The target is a STAS-like domain-containing protein from *Phenylobacterium glaciei*; the chain shown may be only one domain of it. The binder is a minibinder of 67 residues, and two of its helices face the target. Every structure described here was modelled, and every verdict on binding is a computed estimate of interface quality that no experiment has tested.

Target sequence: MTLAAQMARTVTIDIAKDFSAEPFGRYAAHGPASGEVFRARLERYIRDGSHVLVDIDGVTGLSSSFLDEAFAGLVRHGVLSAADFWNVISIKSERDPSYIDDVEVYVSEAAPN

Starting binder sequence: SPTDEFFAGLVYGVDAIQDGILDQIVAVKRSEEPSEERLAALRELDELAERLFEAIKQEEQRVKAAQ

Computed backbone of the complex, before any changes:
């Protein structure tokens, strides 16, 4: 039995509690709370065969570049195709659902697959 | 270090430019009549911003290697 392939694991990341209450910037050069750093964390879970639920309700003022790098960066770096993105990643953003809509635009723009 | 601070400032500027470009891409795609010409221009600007970031990182590596 290919356990990992048949029993998808779901990891929940509360961004405020598990990553940073104040995510900032696109590049790791900005620091440990950047989109590049968060993307690298997501990559590890995805490569282990996990689905990831990212809860962003604990933070405010997420920048376009943070969201683009954290999520659409997965498509640009070949970790996920745009077609598979929402099959693997879920985002909880009930306070501001527009963040989910923005990520969809960034993912679409990352694909000329 | 002053060198680290200088290059971090340049990267911050590129990030701010990329934020603005992404916001414009979203705005154009959500408009009543999205312009493919405008989107193509914004995408070219985004690519230029990425090349600028790469040039900044290359220059940083060159300066630090010479120290």
């Amino acid at each position: 039995m290919t356990l990992a392939a048949q029993m998808a694991r779901t990891v929940t990341i509360d961004i405020a509690k598990d990553f940073s209450a104040e995510p900032f910037g696109r590049y790791a050069a900005h620091g440990p709370a950047s989109g590049e750093v968060f993307r690298a964390r997501l990559e590890r879970y995805i490569r282990d065969g996990s689905h990831v639920l990212v809860d962003i309700d604990g933070v405010t003022g997420l920048s376009s570049s943070f969201l683009d790098e954290a999520f659409a960066g997965l498509v640009r770096h070949g970790v996920l195709s745009a077609a598979d993105f929402w099959n693997v990643i879920s985002i909880k953003s009930e306070r501001d659902p527009s963040y989910i809509d923005d990520v969809e635009v960034y993912v679409s723009e990352a694909a000329p697959n | 270090s002053p060198t680290d601070e200088f290059f971090a400032g340049l990267v911050y500027g590129v990030d701010a430019i990329q934020d603005g470009i992404l916001d414009q891409i979203v705005a154009v795609k959500r408009s009543e009549e999205p312009s493919e010409e405008r989107l193509a221009a914004l995408r070219e600007l985004d690519e230029l911003a990425e090349r600028l970031f790469e040039a900044i990182k290359q220059e940083e590596q060159r300066v630090k290697a010479a120290q």

The site on the target combines a loop, F24 to Y27, with helical residues A29 and H30, a serine patch at S63 to S65 with D68 nearby, and a stretch running from D101 to E109. It is therefore mixed in character: aromatic at F24, Y27 and Y106, basic at R26, and acidic at D68, D101, D102 and E109.

In the starting model, helix 1 of the binder supplied most of the contacts. V11 and Y12 lay against the F24 to H30 region, D15 and Q18 bonded to the loop, D19 and D23 bonded to the serines, and L22 and V26 covered the middle. K29 and R30 paired with target acids. Helix 2 added R43, paired with E109, and F53, set against Y27. Each trial below was built on the best design so far, which at first was this starting binder.

## Trial 1: L22D

The binder was altered by the substitution L22D. Its predicted grip on the target was thereby loosened, by a large margin, and the starting binder remained the best design so far. L22, on helix 1, had rested against the target's S64, D68 and Y106. D22 stayed near all three and gained a salt bridge with R26, but its negative charge also sat close to that of D68. A likely reason for the loss is that an acid replaced a nonpolar side chain beside another acid.

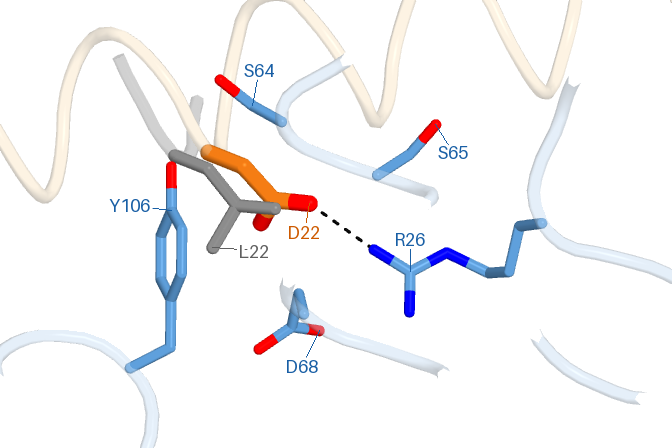
L22D on the binder, with the old side chain in gray, the new one in orange and the target's R26, S64, S65, D68 and Y106 in blue. Dashes in these pictures mark polar contacts in a single prediction; some don't hold up in repeat predictions, and the text doesn't count them.

## Trial 2: V26F and F53V

V26F with F53V, and predicted binding to the target: the direction was downward, strongly so. The best design so far was unchanged. V26, on helix 1, had touched V105 and Y106 of the target, while F53, on helix 2, had lain against Y27. The model gave no trustworthy placement for either new side chain, so the contacts cannot explain the result. The two substitutions came together, and neither can be blamed alone.

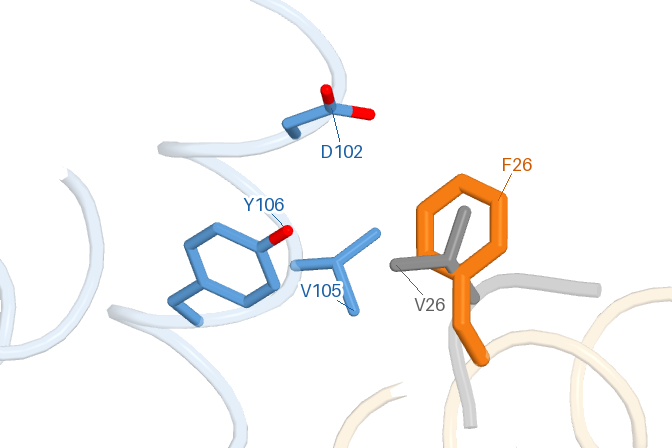
V26F on the binder, near the target's D102, V105 and Y106.

## Trial 3: D15E and K57Q

Carrying D15E and K57Q, the binder was predicted to bind better than the best design so far, and it took that place. D15, on helix 1, had touched G25 and H30 and formed hydrogen bonds to the backbone of R26 and to H30 and S65. E15 gave up the bond to S65 but kept the one to H30, and it bonded to the backbone of both R26 and Y27 while touching both residues. The longer acidic side chain probably reaches more of this loop. K57, on helix 2, had no steady contact, and Q57 only grazed A29, though its share in the gain was not tested separately.

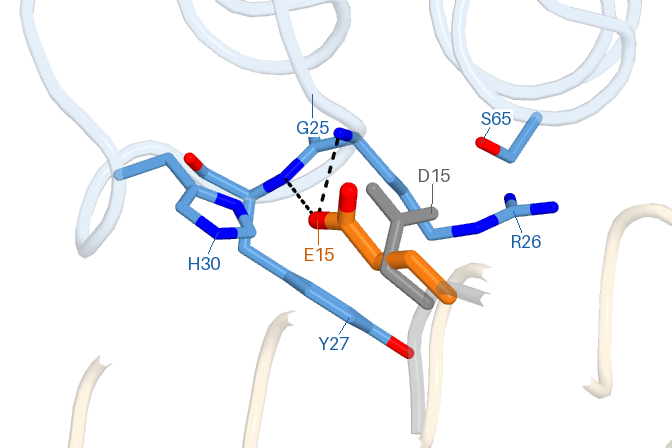
D15E on the binder, facing the target's G25, R26, Y27, H30 and S65.

## Trial 4: E15Q and L22F

E15Q with L22F. The predicted call was worse, by a large margin, and the design from trial 3 was kept. E15 had held the backbone of R26 and Y27 as well as H30; Q15 retained none of those bonds and rested only on F24. F22 still lay against S64, D68 and Y106, as L22 had. Nearby, Q18 lost its hydrogen bonds to R26 and Y27. The lost polar contacts around the loop fit the result, perhaps because glutamine lacks glutamate's charge, but the pairing leaves the share of L22F open.

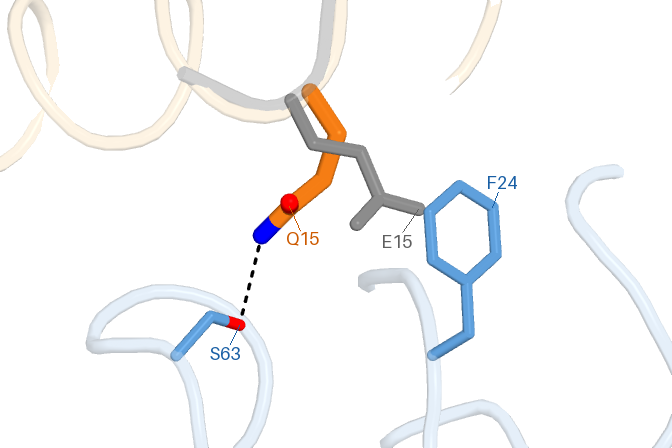
E15Q on the binder, with the old binder laid onto the new pose and the target's F24 and S63 shown.

## Trial 5: L22Q

With L22Q introduced, the predicted affinity of the binder for the target fell sharply, and the best design so far stood. L22 had rested against S64, D68 and Y106. Q22 had no reliable modelled placement, so its new contacts cannot be read. Since this was the only substitution, the loss can be assigned to it. The plainest inference is that a polar amide is a poor replacement for a nonpolar side chain at this position.

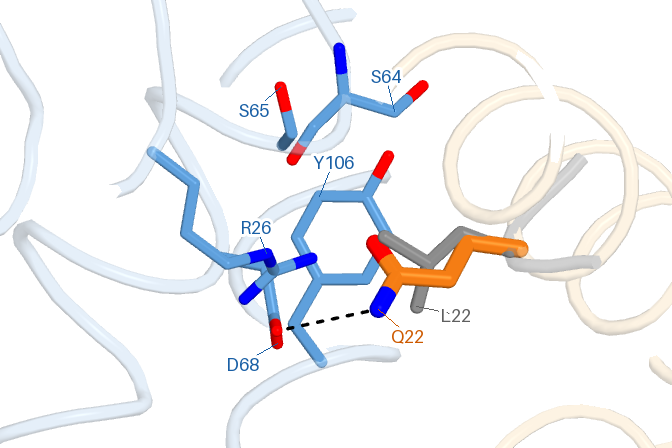
L22Q on the binder, near the target's R26, S64, S65, D68 and Y106.

## Trial 6: E15A and R43L

The binder was altered by E15A and R43L. Its predicted grip on the target was thereby loosened, again by a large margin, and the best design so far was retained. A15 had no steady contact where E15 had bonded to H30 and to the backbone of R26 and Y27. On helix 2, R43 had formed a salt bridge with E109, and L43 merely grazed that residue. Both new side chains lack the charge of the old ones, which probably cost polar contacts at two separate places. The trial does not show which loss mattered more.

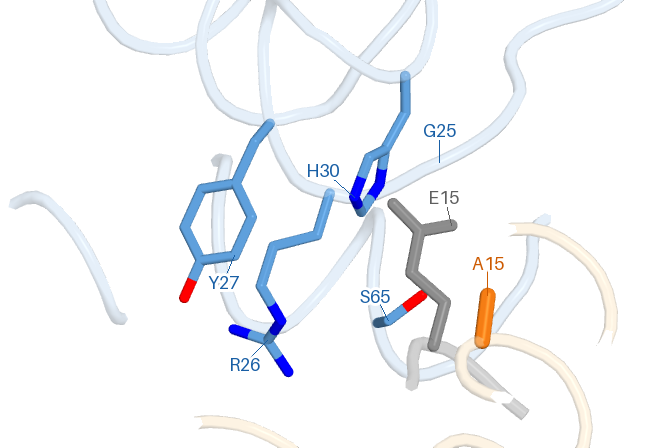
E15A on the binder, near the target's G25, R26, Y27, H30 and S65.

## Trial 7: E15H

E15H, and predicted binding to the target: the direction was downward, plainly though not drastically. The best design so far did not change. H15 touched F24 and G25 and formed a hydrogen bond to S65, but the bonds that E15 had made to H30 and to the backbone of R26 and Y27 were gone. This substitution was made alone, so the loss belongs to it. It suggests that a ring able to form one hydrogen bond does not replace the acid's several contacts with the loop.

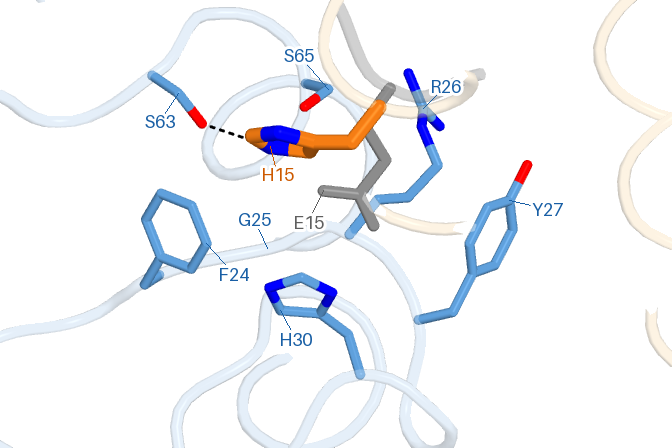
E15H on the binder, among the target's F24, G25, R26, Y27, H30, S63 and S65.

## Trial 8: V11K and E15A

Carrying V11K and E15A, the binder was predicted to bind worse than the best design so far, which was therefore kept. V11, near the start of the helix 1 contact surface, had lain against Y27 and H30; K11 touched A29 instead. A15 kept contact with R26 but made none of the hydrogen bonds of E15. Losing the acid's bonds is a reasonable explanation for at least part of the drop. Whether the lysine also did harm cannot be separated here.

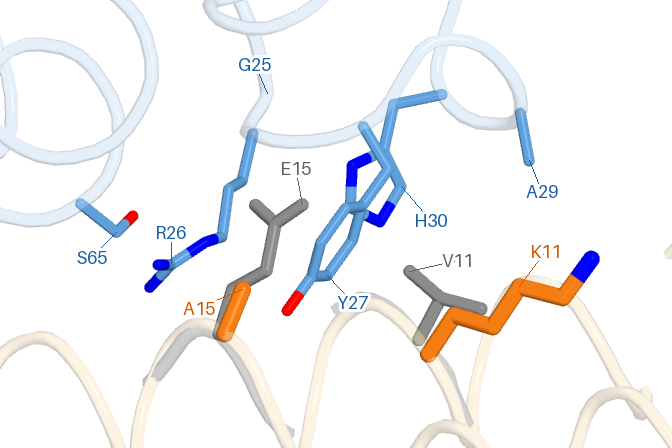
E15A and V11K on the binder, near the target's G25, R26, Y27, A29, H30 and S65.

## Trial 9: A8I and R51D

A8I with R51D. The predicted call was better, and this binder became the best design so far, carrying D15E, K57Q, A8I and R51D. A8, on helix 1, had no steady contact with the target, and I8 made only a marginal one with A29. On helix 2, position 51 had no steady contact before or after. Q18 also came to rest on Y27. These changes are small, and the contacts do not fully explain the gain or show which substitution brought it.

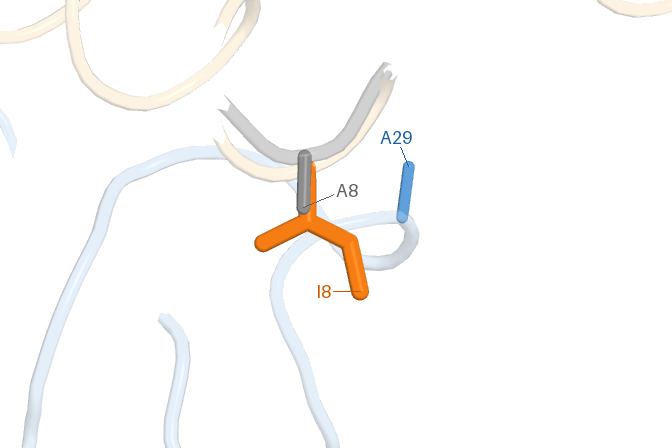
A8I on the binder, beside the target's A29.

## Trial 10: Y12R and Q24M

With Y12R and Q24M introduced, the predicted affinity of the binder for the target fell by a large margin, and the design from trial 9 remained the best so far. Y12, on helix 1, had lain against F24 and H30. R12 still touched F24 but not H30. Position 24 had no steady contact in either version. Around them, E15 lost its hydrogen bond to H30 and its contact with Y27. Replacing an aromatic ring with a charged chain beside F24 is a plausible cause, though Q24M was not tested apart from it.

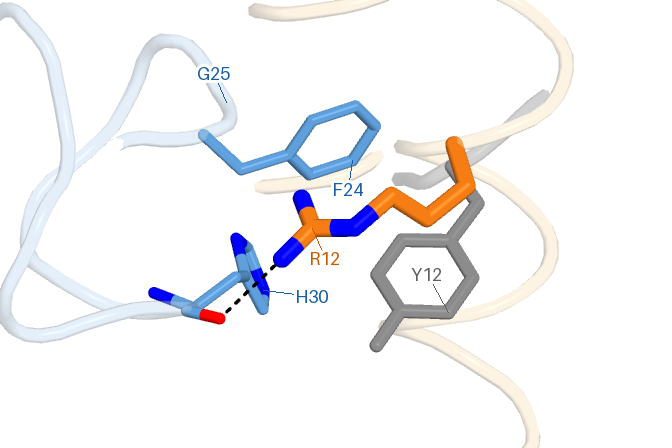
Y12R on the binder, facing the target's F24, G25 and H30.

## Trial 11: V11I

The binder was altered by V11I. Its predicted grip on the target was thereby tightened, and the new version became the best design so far. In the preceding best, V11 had made only marginal contact with Y27 and H30. I11 lay firmly against Y27 and A29. Isoleucine is nonpolar like valine but slightly larger, and the extra bulk probably fills this spot better. As the only substitution in the trial, it accounts for the gain.

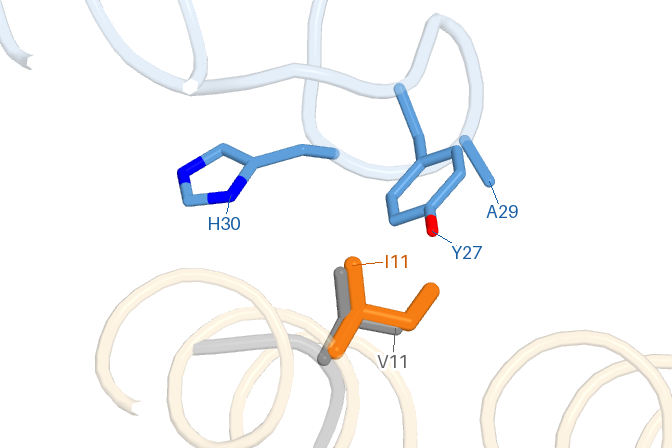
V11I on the binder, near the target's Y27, A29 and H30.

## Trial 12: R43Q and F53L

R43Q with F53L, and predicted binding to the target: the direction was downward, by a large margin. The best design so far was unchanged. Both positions lie on helix 2, where R43 had paired with E109 and F53 had rested on Y27. Neither new side chain could be placed reliably, so the new contacts offer no explanation. What can be said is that the pair removed a positive charge opposite an acid and an aromatic ring opposite a tyrosine; their separate effects are unknown.

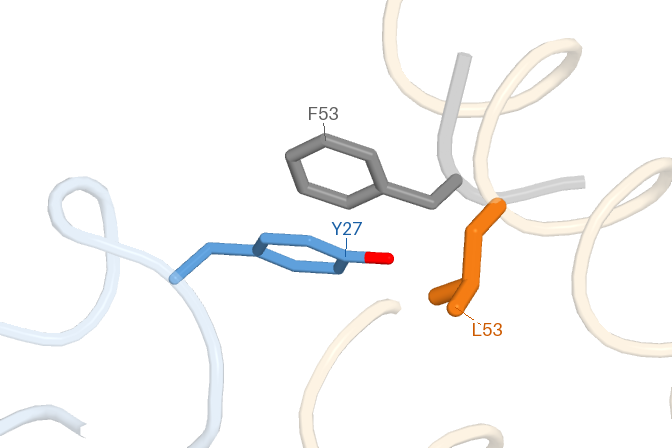
F53L on the binder, beside the target's Y27.

## Trial 13: R30E

Carrying R30E, the binder was predicted to bind far worse than the best design so far, which was kept. R30, toward the end of the helix 1 contact surface, had formed a salt bridge with D102, lain against D101 and bonded to that residue's backbone. E30 made none of these contacts, and its negative charge sat close to D102. Like charges in place of opposite ones are the likely reason. The model also showed I11 losing A29, and E15 losing its bond to the backbone of Y27.

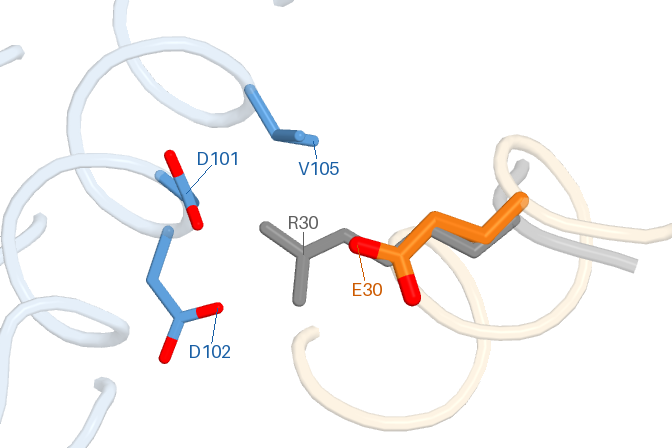
R30E on the binder, facing the target's D101, D102 and V105.

## Trial 14: E15I and K29L

E15I with K29L. The predicted call was worse, by a large margin, and the design from trial 11 was retained. I15 touched only H30 and made none of the hydrogen bonds of E15 to the loop. K29, on helix 1, had formed a salt bridge with E109, while L29 lightly brushed V105 and E109. I11 and E50 also lost their contacts with Y27. Two charged side chains gave way to nonpolar ones, and the lost polar contacts probably contributed, in shares that this trial cannot divide.

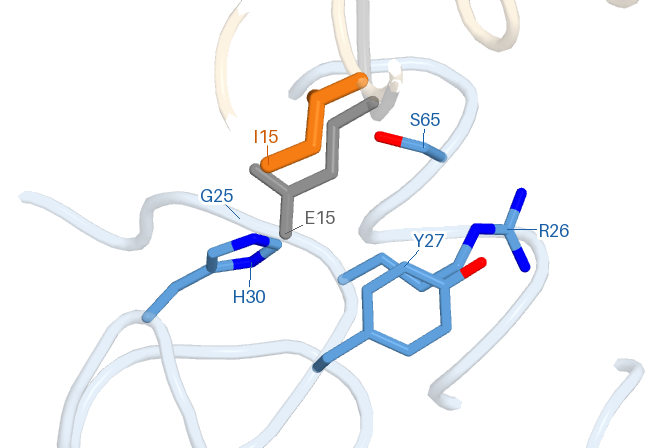
E15I on the binder, near the target's G25, R26, Y27, H30 and S65.

## Trial 15: E15A and F53Y

With E15A and F53Y introduced, the predicted affinity of the binder for the target fell, though not drastically, and the best design so far stood. A15 made only faint contact with R26, H30 and S65, without the hydrogen bonds of E15. Y53 remained against Y27, as F53 had been. Elsewhere, Q18 and E50 lost their contacts with Y27. The shortened side chain at position 15 is the more visible change, but the effect of F53Y was not isolated.

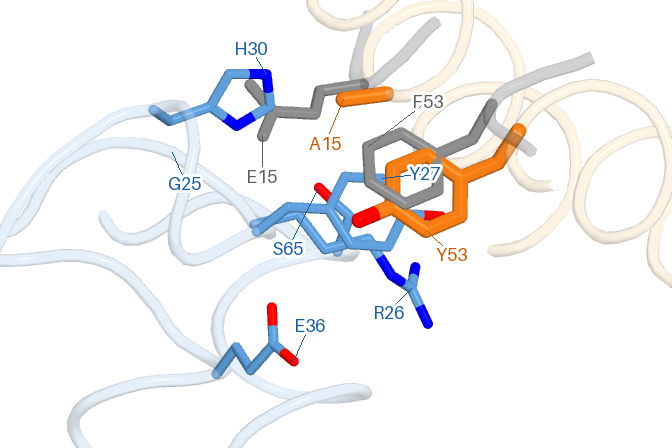
E15A and F53Y on the binder, with the target's G25, R26, Y27, H30, E36 and S65.

## Trial 16: A16P

The binder was altered by A16P. Its predicted grip on the target was thereby loosened, by a large margin, and the best design so far was kept. Position 16 lies on helix 1 but had no steady contact with the target before or after. Its neighbors did change: I11 no longer rested on Y27, and E15 lost its contact with R26 and its bond to that residue's backbone. Proline commonly disrupts helices, so the likely cause is a disturbance of the helix that presents these side chains.

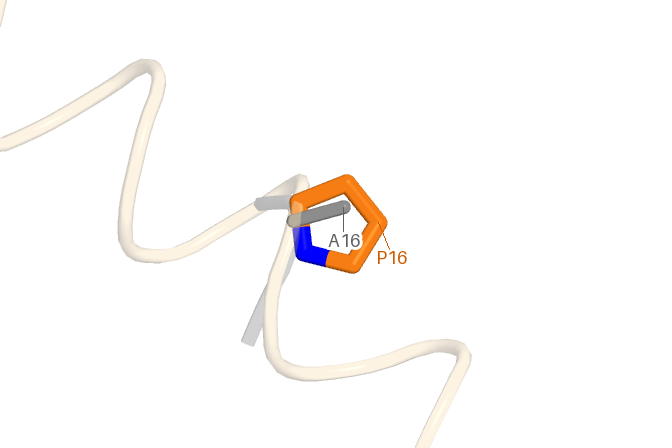
A16P on the binder, with no target residue close enough to be drawn.

## Trial 17: D19N and L22F

D19N with L22F, and predicted binding to the target: the direction was downward, by a large margin. The best design so far remained in place. D19 had bonded to S65 and its backbone; N19 kept those bonds and added others to S64. F22 stayed against D68 and Y106 but lost the contact that L22 had made with S64 and S65. E15 also gave up its contact with Y27 and the bond to that residue's backbone. The bulkier ring may fit less well beside the serines, but the contacts do not settle which substitution was responsible.

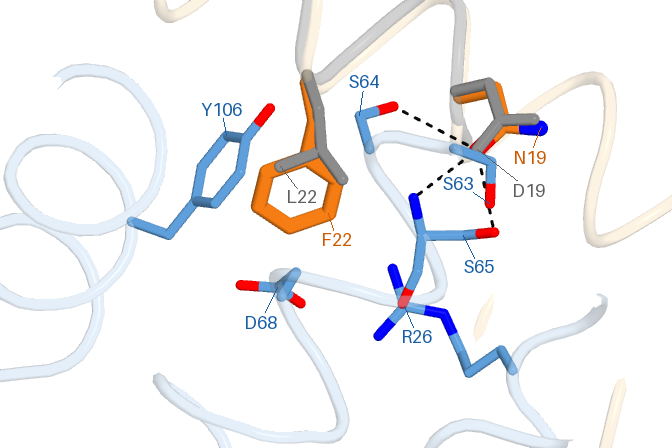
L22F and D19N on the binder, near the target's R26, S63, S64, S65, D68 and Y106.

## Trial 18: E15Q and L22F

Carrying E15Q and L22F, the pair already seen in trial 4, the binder was predicted to bind far worse than the best design so far. That design now also carried A8I, R51D and V11I, and the pair was no better tolerated on it. E15 had held the loop and H30, and L22 had covered S64, S65, D68 and Y106. This time neither new side chain had a dependable placement, so the contacts give no further explanation.

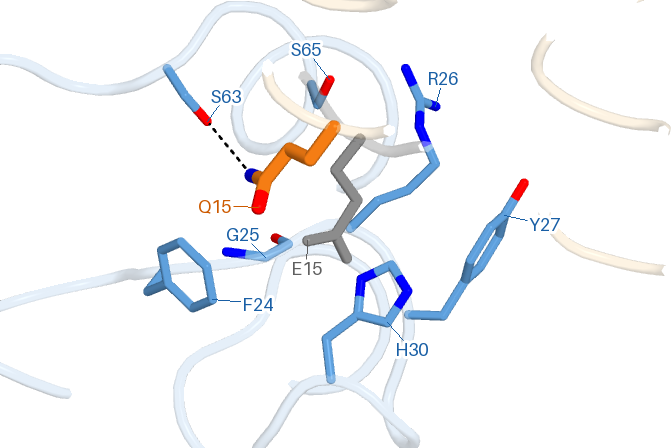
E15Q on the binder, near the target's F24, G25, R26, Y27, H30, S63 and S65.

## The final design

The overall best was the design from trial 11, which carries A8I, V11I, D15E, R51D and K57Q. It was predicted to bind far better than the starting binder, with a confidently modelled interface.

Final binder sequence: SPTDEFFIGLIYGVEAIQDGILDQIVAVKRSEEPSEERLAALRELDELAEDLFEAIQQEEQRVKAAQ

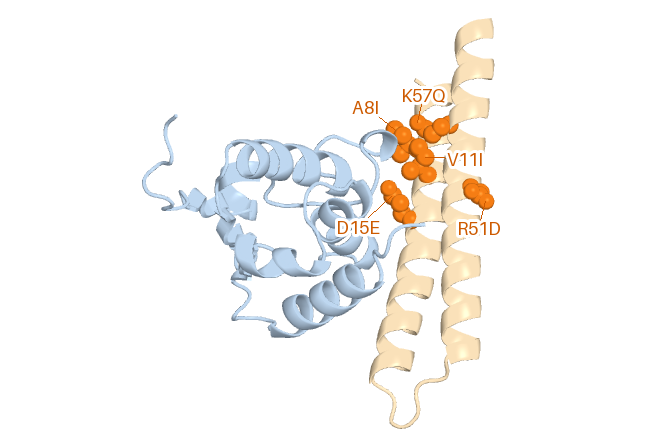
The whole final complex, with the target in pale blue, the binder in pale orange and the side chains that differ from the start as orange spheres.

## What this target wants from a binder

The predictions favor a long acidic side chain at binder position 15, where glutamate bonds to H30 and to the backbone of R26 and Y27. Histidine alone did worse there, and every design with alanine, glutamine or isoleucine also lost ground, though always alongside a second substitution. Position 22 favors leucine against S64, S65, D68 and Y106. Aspartate and glutamine each failed there alone, and phenylalanine appeared only in losing pairs. Position 11 favors isoleucine over valine, beside Y27 and A29.

At the acidic end of the site, a positive charge is favored. This is clearest at position 30, where reversing the charge opposite D101 and D102 was costly by itself. K29 and R43, both paired with E109, fit the same pattern, but they were replaced only in combination. Aromatic side chains at positions 12 and 53, near F24 and Y27, also look worth keeping, with the same reservation. The gain with A8I and R51D remains unassigned.

The main things to avoid are negative charge near D68 or D102, loss of the acid facing the R26 loop, and proline within helix 1, even at a position that does not touch the target.